# A minibinder for the IRC4 protein: design review

The surface this binder covers on the IRC4 protein, from the Terrabacteria group, is made of helices and neighbouring loops. It combines a tryptophan-rich hydrophobic patch with a helical stretch bearing serine, threonine and lysine. The 74-residue binder meets it with its third and fourth helices and the loop leading into the third.

Target sequence, possibly a single domain of the protein: MQEYASKEAFITEIKKRANLFIKEYEDIAEKDKDVRFDEAERTPFENLAYQLGWLALIQEWERTEREGQTVEMPAPGIKWNQLGPLHEQFYADCQGKSLEEMSMLFSNAIEMTCQWIASLDDNQLFKSGGRKWAQSTSSNWPVWKWVHINSVAPFKSFRTKVRKWKKLRAAQ

Starting binder: MRRVTLEDVLSRAPKISEEVAEKFIRVQKKLDPDFSFLDLLSALSSASEKKGLFTGQEVLLLVKFLFVFKSDEE

Computed backbone of the complex, before any changes:
């Protein structure tokens, strides 16, 4: 596992991977956003909506707890073995948006996420117990690990899937 | 993320049968080499919901193990 030397290093890595991911969208035509190849799993639209959905959920967990309410993880009425319905909700939330609009929303979501992380002190970010929602499973993850799993890791793996999609599209 | 081995499951999650662990390893094997933790959870959810591979309880046990595995091995 990658451990970050500081909050600044973590934010830098988030921004780096987010930029690499979204840069892959610069040459994807809007007319192709819903083209599916089984080997790439998700369409360009779905891939980006997935990222937006998880970024929004992290912010919702934080907001809910800040308002004094108990967070249901990963989402209200949804358990960790029910991610299919959750992903369908992410896609539905983005219906009608262009890839360009979604790319702008993604960049804004990354900036908001990094500002939120910057607002946490080191104990809140790196030690277990910084947030009650972060301890919602038996593993007692610190906040940084939830952010890493929901943002840093998917940006890399989904970038690979977008690049695979583009290779398949070019071969048609 | 780092691939889970059969030994990882059997040594750390005794409630998970060898048959279930082997099915899980096969599901993981279909993922791209640089899969994320959430990719793995999604694959398990899909395998359970598409029927025939796992009961809901088996998936919940695997998910619980995976959260612990990810906490300890990364």
């Amino acid at each position: 596992m990658q451990e970050y030397a500081s909050k600044e290093a973590f934010i830098t890595e988030i921004k780096k991977r987010a930029n690499l991911f979204i840069k892959e969208y610069e040459d994807i035509a809007e007319k192709d956003k819903d083209v599916r190849f089984d080997e790439a799993e998700r369409t360009p639209f779905e891939n980006l909506a997935y990222q937006l959905g998880w970024l929004a959920l992290i912010q919702e967990w934080e907001r809910t707890e800040r308002e004094g309410q108990t967070v249901e993880m990963p989402a209200p009425g949804i358990k960790w073995n029910q991610l299919g319905p959750l992903h369908e909700q992410f896609y539905a939330d983005c219906q009608g948006k262009s890839l360009e609009e979604m790319s702008m929303l993604f960049s804004n979501a990354i900036e908001m996420t990094c500002q939120w992380i910057a607002s946490l002190d080191d104990n809140q970010l790196f030690k277990s117990g910084g947030r009650k929602w972060a301890q919602s499973t038996s593993s007692n993850w610190p906040v940084w690990k939830w952010v890493h799993i929901n943002s840093v890791a998917p940006f890399k793996s989904f970038r690979t899937k977008v690049r695979k999609w583009k290779k398949l599209r070019a071969a048609q | 993320m780092r691939r889970v081995t059969l030994e990882d499951v059997l040594s750390r999650a005794p409630k998970i049968s060898e048959e279930v662990a082997e099915k899980f390893i096969r599901v993981q094997k279909k993922l791209d080499p640089d899969f994320s933790f959430l990719d793995l959870l999604s694959a398990l959810s899909s395998a359970s919901e598409k029927k025939g591979l796992f009961t809901g309880q088996e998936v919940l046990l695997l998910v619980k193990f995976l959260f612990v595995f990810k906490s300890d091995e990364e």

All structures and outcomes here are computed rather than measured, and real binding may differ. Each mutant makes one change to the working design, the best so far, and is compared with it.

## Histidine in place of Asp34

The binder's Asp34, in the loop before the third helix, hydrogen-bonds to the target's Thr160 and rests against it. Given histidine here, the binder is predicted to bind worse. No reliable pose emerges, but a bulkier, mostly neutral ring may be a poor substitute for the carboxylate that accepts the hydrogen bond. Asp34 stays.

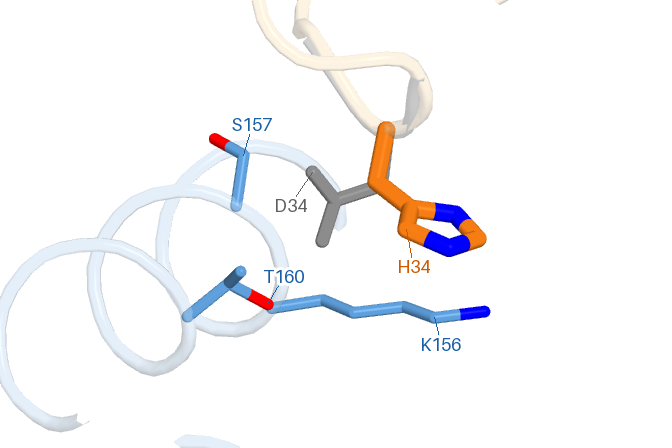
Histidine in place of Asp34 near the target's Lys156, Ser157 and Thr160, with the old side chain gray, the new one orange and target residues blue. Here and below, any dashes link polar atoms that lie close in one sampled model; the discussion ignores those that don't recur across predictions.

## Asparagine in place of Asp32

In the same binder loop, Asp32 only grazes the target's Lys161 and Lys164. With asparagine, the modelled complex seems more loosely bound, and the binder's placement is uncertain. Asparagine keeps the shape but removes the charge, which suggests that attraction to these lysines matters even without close contact. The change is dropped.

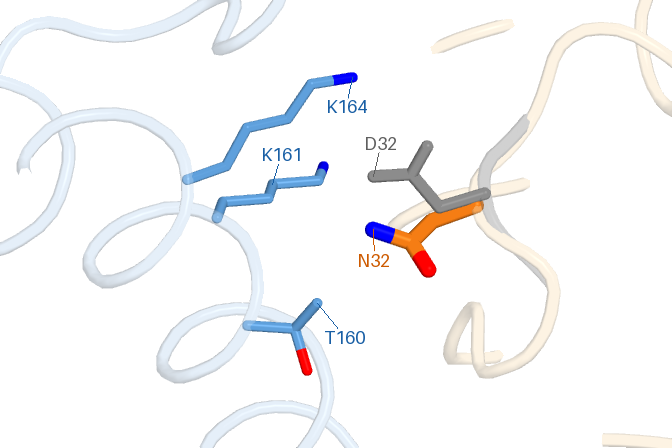
Asparagine in place of Asp32, with the target's Thr160, Lys161 and Lys164.

## Glutamine in place of Val63

Val63, on the binder's fourth helix, lies against the target's Trp80. The computed effect of glutamine is negative for binding, and no dependable pose results. A longer, polar side chain probably covers the indole ring less well than compact, hydrophobic valine, which is retained.

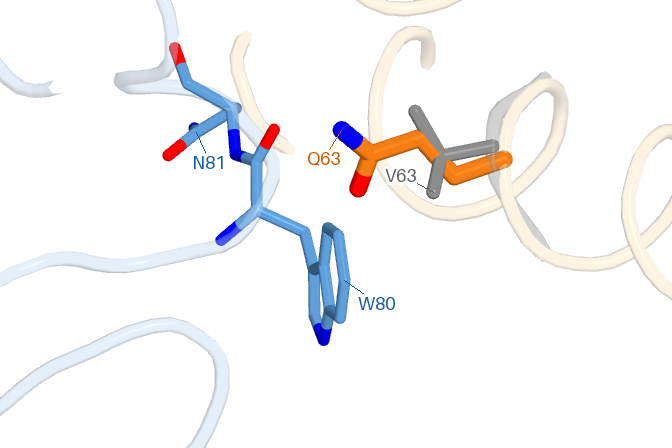
Glutamine in place of Val63, with the target's Trp80 and Asn81.

## Histidine in place of Glu74

Glu74, the binder's last residue, brushes the target's Met1. The histidine mutant's predicted affinity is higher than the working design's. His74 makes only glancing contact with the target's Met1 and Glu3, too little to explain the gain, although removing a negative charge near Glu3 may help. This mutant becomes the working design.

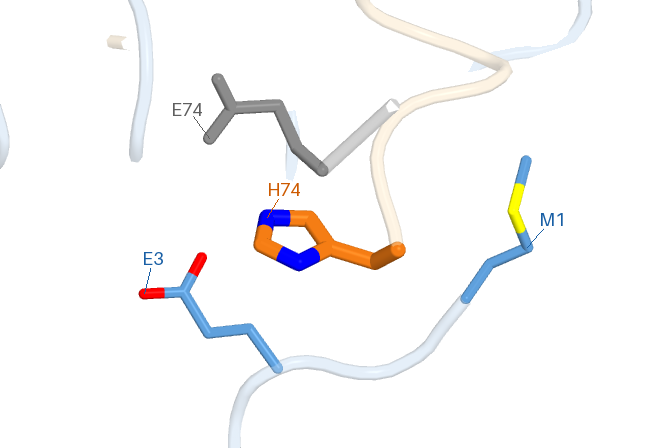
Histidine in place of Glu74, with the target's Met1 and Glu3.

## Histidine in place of Asp34, alongside His74

The same loop change is now made with His74 present, again replacing the aspartate that hydrogen-bonds to the target's Thr160. The prediction is a probable impairment. His34 leaves Thr160 and merely skims the target's Ser157. The binder's Asp39 also loses its hydrogen bond to Ser157, and its Ser45 stops packing on the target's Leu83. Asp34 may therefore help seat the following helix, and it is kept.

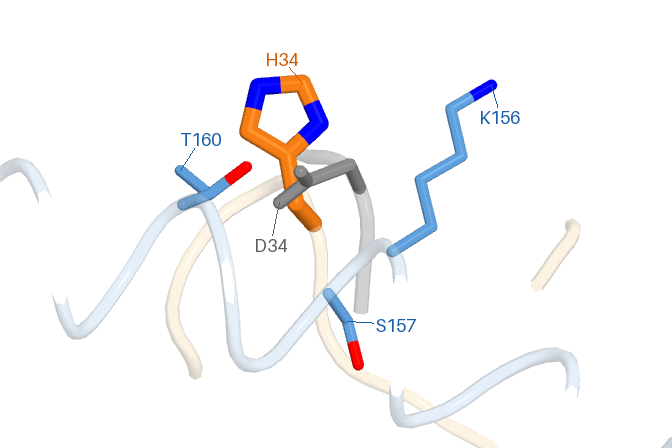
Histidine in place of Asp34, with the target's Lys156, Ser157 and Thr160.

## Glutamate in place of Asp39

Asp39, on the binder's third helix, hydrogen-bonds to the target's Ser157 and forms a salt bridge with its Lys161. If the binder is given glutamate, it is expected to bind better. Glu39 keeps both interactions and also packs against the target's Phe158, while the binder's Asp32 gains a salt bridge to Lys161. The extra methylene plausibly adds reach and nonpolar contact without giving up the charge. Glu39 joins the working design.

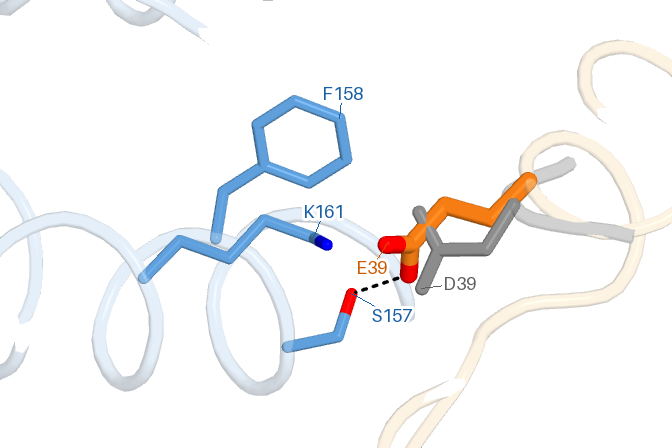
Glutamate in place of Asp39, with the target's Ser157, Phe158 and Lys161.

## Phenylalanine in place of Leu41

The binder's Leu41, on the third helix, sits against the target's Trp80 and Leu83. With phenylalanine, the predicted complex seems far more loosely bound, and the binder has no well-defined position. The ring is hydrophobic too, but may be too broad and rigid for this space. Leucine stays.

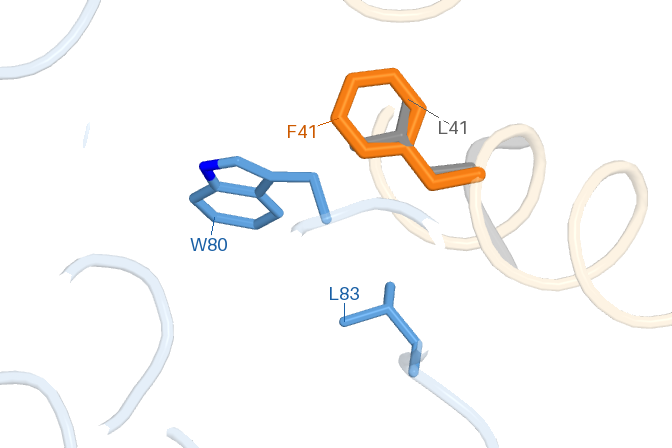
Phenylalanine in place of Leu41, with the target's Trp80 and Leu83.

## Tryptophan in place of Leu38

One turn earlier on that helix, Leu38 nestles among the target's Trp54, Ile149 and Asn150. Tryptophan is computed to be strongly negative for binding. With no trustworthy pose to inspect, a reasonable inference is that the indole overfills a site suited to leucine. The mutant is set aside.

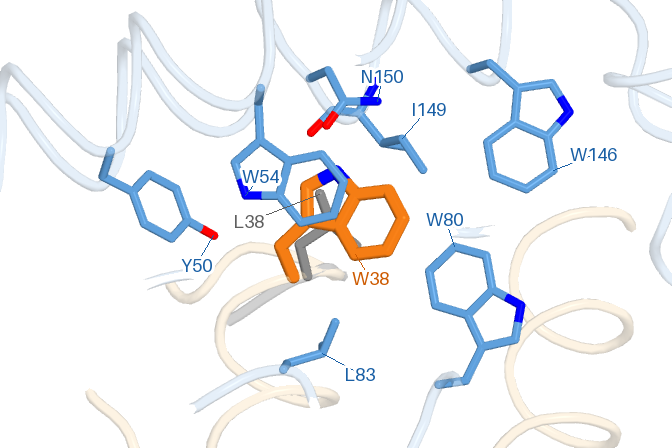
Tryptophan in place of Leu38, amid target residues including Trp54, Ile149 and Asn150.

## Leucine in place of Phe67

Phe67, on the binder's fourth helix, contacts the target's Trp80, Thr137, Trp141 and Trp146. The leucine mutant's modelled affinity is much lower, and its pose is unresolved. Leucine preserves hydrophobicity but probably cannot match a flat aromatic ring in spanning this tryptophan cluster. Phe67 remains.

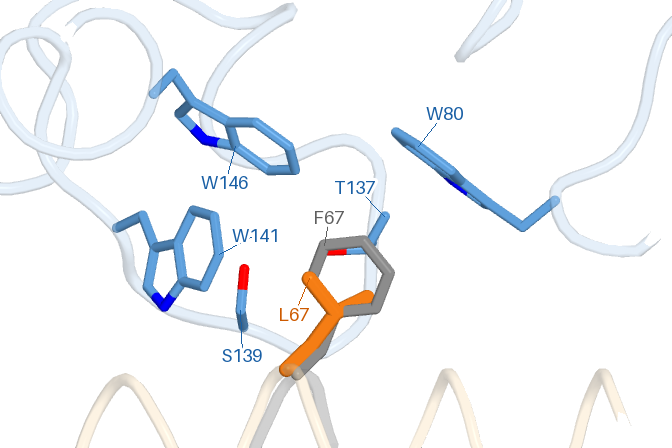
Leucine in place of Phe67, amid target residues including Trp80, Trp141 and Trp146.

## Valine in place of Leu38

Valine shortens the binder side chain that meets the target's Trp54, Ile149 and Asn150. A large impairment is predicted, again without a credible pose. Valine may fall short of these partners, and its branching near the backbone is less favorable in a helix. Since tryptophan also fares poorly, the site appears to need leucine's size and shape, and Leu38 is kept.

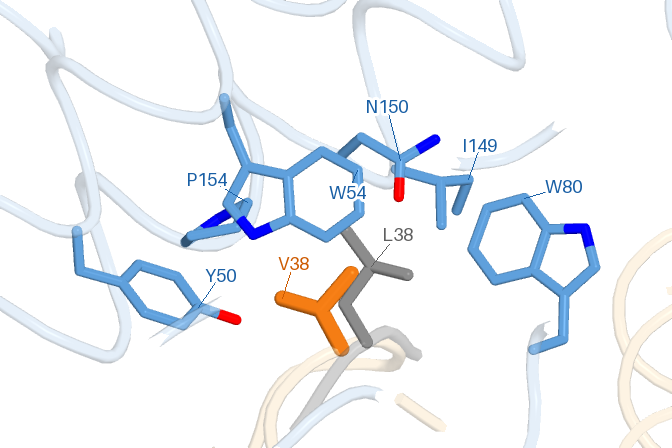
Valine in place of Leu38, amid target residues including Trp54, Ile149 and Asn150.

## Valine in place of Ser42

Ser42, on the binder's third helix, lightly touches the target's Tyr50, Leu83 and His87. Given valine, the binder is predicted to bind much worse. It cannot be placed with confidence, and serine's faint contacts do not explain so large a loss. There may simply be no room for a branched side chain. Serine is retained.

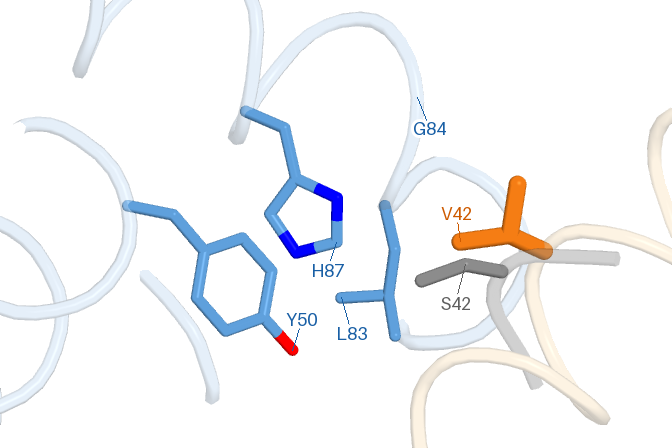
Valine in place of Ser42, with the target's Tyr50, Leu83, Gly84 and His87.

## Methionine in place of Glu49

Farther along that helix, Glu49 skirts the target's Asn81, Gln82, Gly84 and Pro85. With methionine, the computed complex seems much more loosely bound, and no convincing pose is found. The contacts offer little explanation, though a charged, well-hydrated residue may suit this largely polar edge better than a hydrophobic one. Glu49 stays.

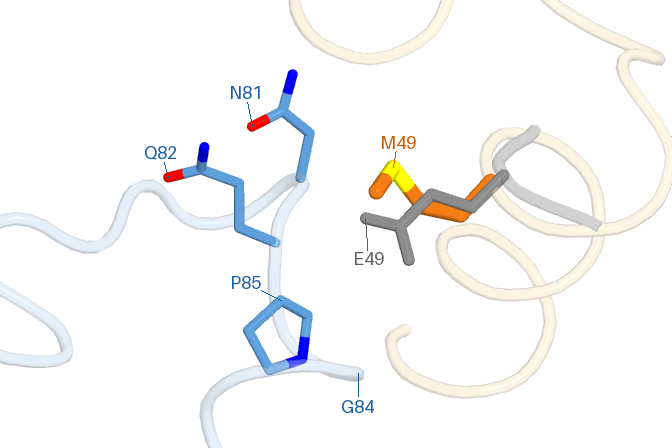
Methionine in place of Glu49, laid onto the earlier design's pose, with the target's Asn81, Gln82, Gly84 and Pro85.

## Alanine in place of Leu41

Alanine trims the binder side chain that meets the target's Trp80 and Leu83 to a methyl group. The computed outcome is negative for binding. Ala41 loses Trp80 and scarcely reaches Leu83, while the binder's Ser71 gains a hydrogen bond to the target's Trp141. That bond apparently cannot repay the lost packing, though undersizing this position costs less than phenylalanine does. The change is not kept.

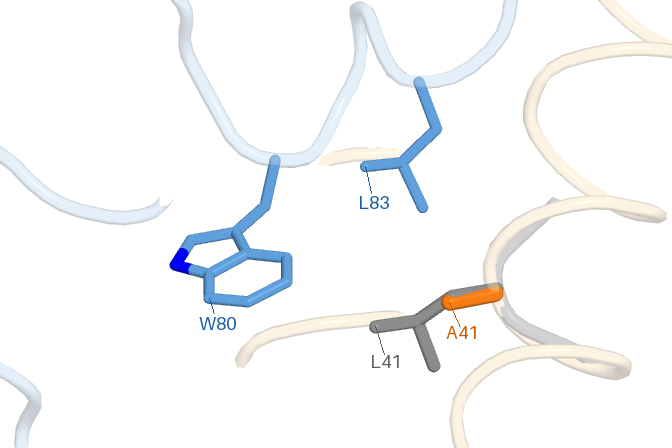
Alanine in place of Leu41, with the target's Trp80 and Leu83.

## Lysine in place of Leu41

Lysine brings a long, charged side chain to the same binder position, against the target's Trp80 and Leu83. This mutant's predicted affinity is far lower, with no settled pose. Burying a charge between hydrophobic residues is probably costly. Together, the substitutions here point to a need for a medium-sized nonpolar side chain, and Leu41 stands.

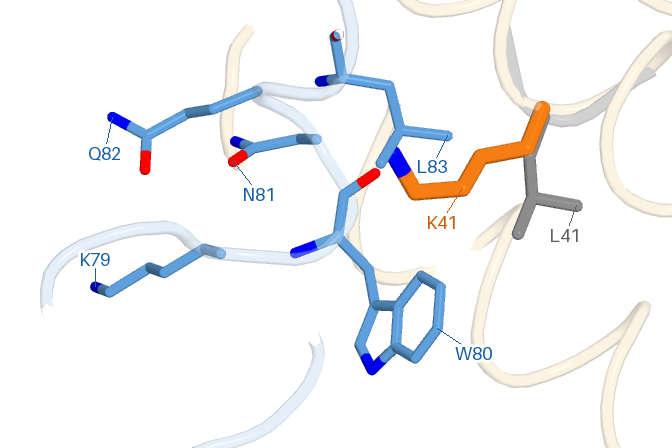
Lysine in place of Leu41, laid onto the earlier design's pose, near target residues including Trp80 and Leu83.

## Arginine in place of Glu73

Glu73, in the binder's tail, makes marginal contact with the target's Lys145. Arginine is predicted to be a wash. Arg73 is just as peripheral to Lys145, and the binder's Ser71 picks up a hydrogen bond to the target's Trp141. Tolerance of a charge reversal suggests that this side chain mostly faces solvent. The working design keeps Glu73.

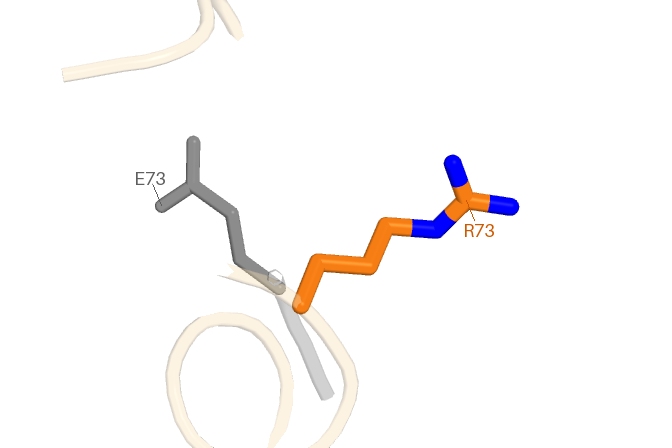
Arginine in place of Glu73, with no target residue close enough to be drawn.

## Aspartate in place of Ser36

The binder's Ser36, just before the third helix, rests on the target's Ala153 and Pro154. With aspartate here, the binder is expected to bind much better. Asp36 keeps those contacts, and both packs against and hydrogen-bonds to the target's Ser157. The binder's Glu39 gives up its own bond to Ser157, while its Asp34 gains packing on the target's Thr160. The carboxylate probably anchors the loop on this lysine-bearing helix, and may also cap the start of the binder's own helix. Asp36 is carried forward.

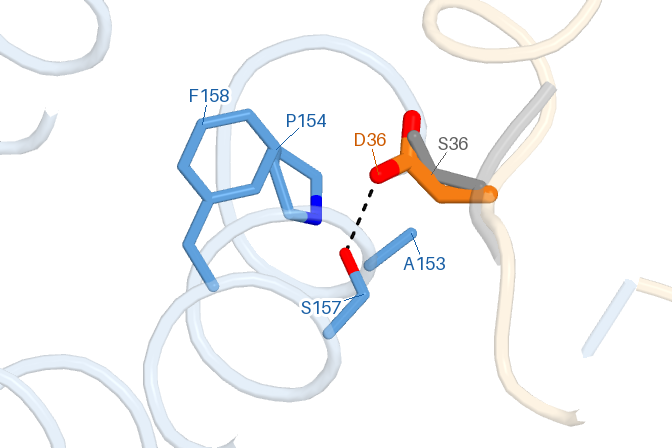
Aspartate in place of Ser36, with the target's Ala153, Pro154, Ser157 and Phe158.

## Tyrosine in place of Glu49

In the current working design, Glu49 lies at the fringe of the target's Asn81, Gln82 and Pro85. With tyrosine, the modelled complex seems more loosely bound. Tyr49 finds no stable contact. The binder loses Ser45's hydrogen bond to the target's Trp80 backbone, along with Gly56's backbone hydrogen bond and Leu60's packing to the target's Asn81. In exchange, its Leu41 packs on the target's Leu83, and its Phe67 backbone hydrogen-bonds to the target's Ser139. As with methionine, a less polar, uncharged residue may unsettle this edge. Glu49 is kept.

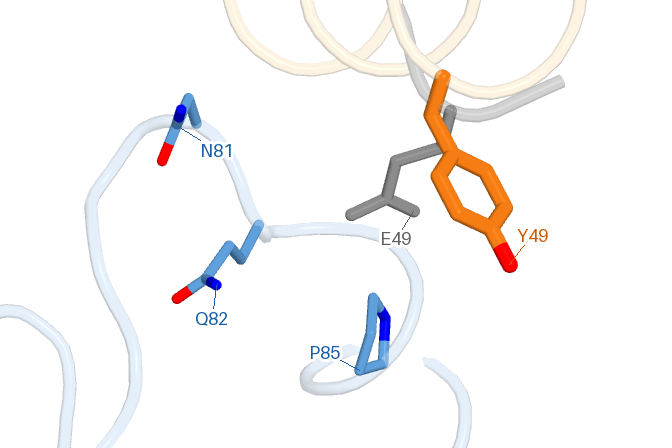
Tyrosine in place of Glu49, with the target's Asn81, Gln82 and Pro85.

## The final design

The best design carries aspartate in place of Ser36, glutamate in place of Asp39 and histidine in place of Glu74. It is predicted to bind far better than the starting binder, with a confidently modelled interface.

Final binder: MRRVTLEDVLSRAPKISEEVAEKFIRVQKKLDPDFDFLELLSALSSASEKKGLFTGQEVLLLVKFLFVFKSDEH

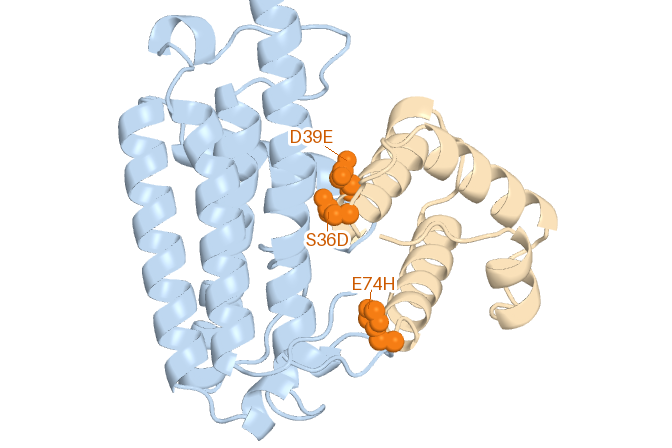
The whole final complex, with the target pale blue, the binder pale orange and side chains that differ from the start as orange spheres.

## What this target wants

The predictions favor a closely fitted hydrophobic core. That means binder Leu38 against the target's Trp54, Ile149 and Asn150, binder Leu41 and Val63 against Trp80, and aromatic Phe67 among Trp80, Trp141 and Trp146. The binder's Phe37 also packs on the target's Trp141 and Ile149, though it is untested.

Beside that core, the predictions favor acidic binder side chains along the target helix from Ala153 to Lys161. Asp32 and Glu39 pair with Lys161, Asp34 hydrogen-bonds to Thr160, and Asp36, the largest predicted gain, hydrogen-bonds to Ser157. At the other edge, the binder's Ser45 hydrogen-bonds to the backbone of the target's Trp80 loop, and the predictions prefer small Ser42 and charged Glu49 to the replacements tried. In the tail, His74 is favored for unclear reasons, while position 73 accepts either charge.

The changes they advise against are resizing the core leucines, removing the ring at position 67, putting polar or charged groups against the target's Trp80, and neutralizing the loop's aspartates. Light contact is no guarantee of freedom, since binder positions 32, 42 and 49 all prove sensitive in the models despite it.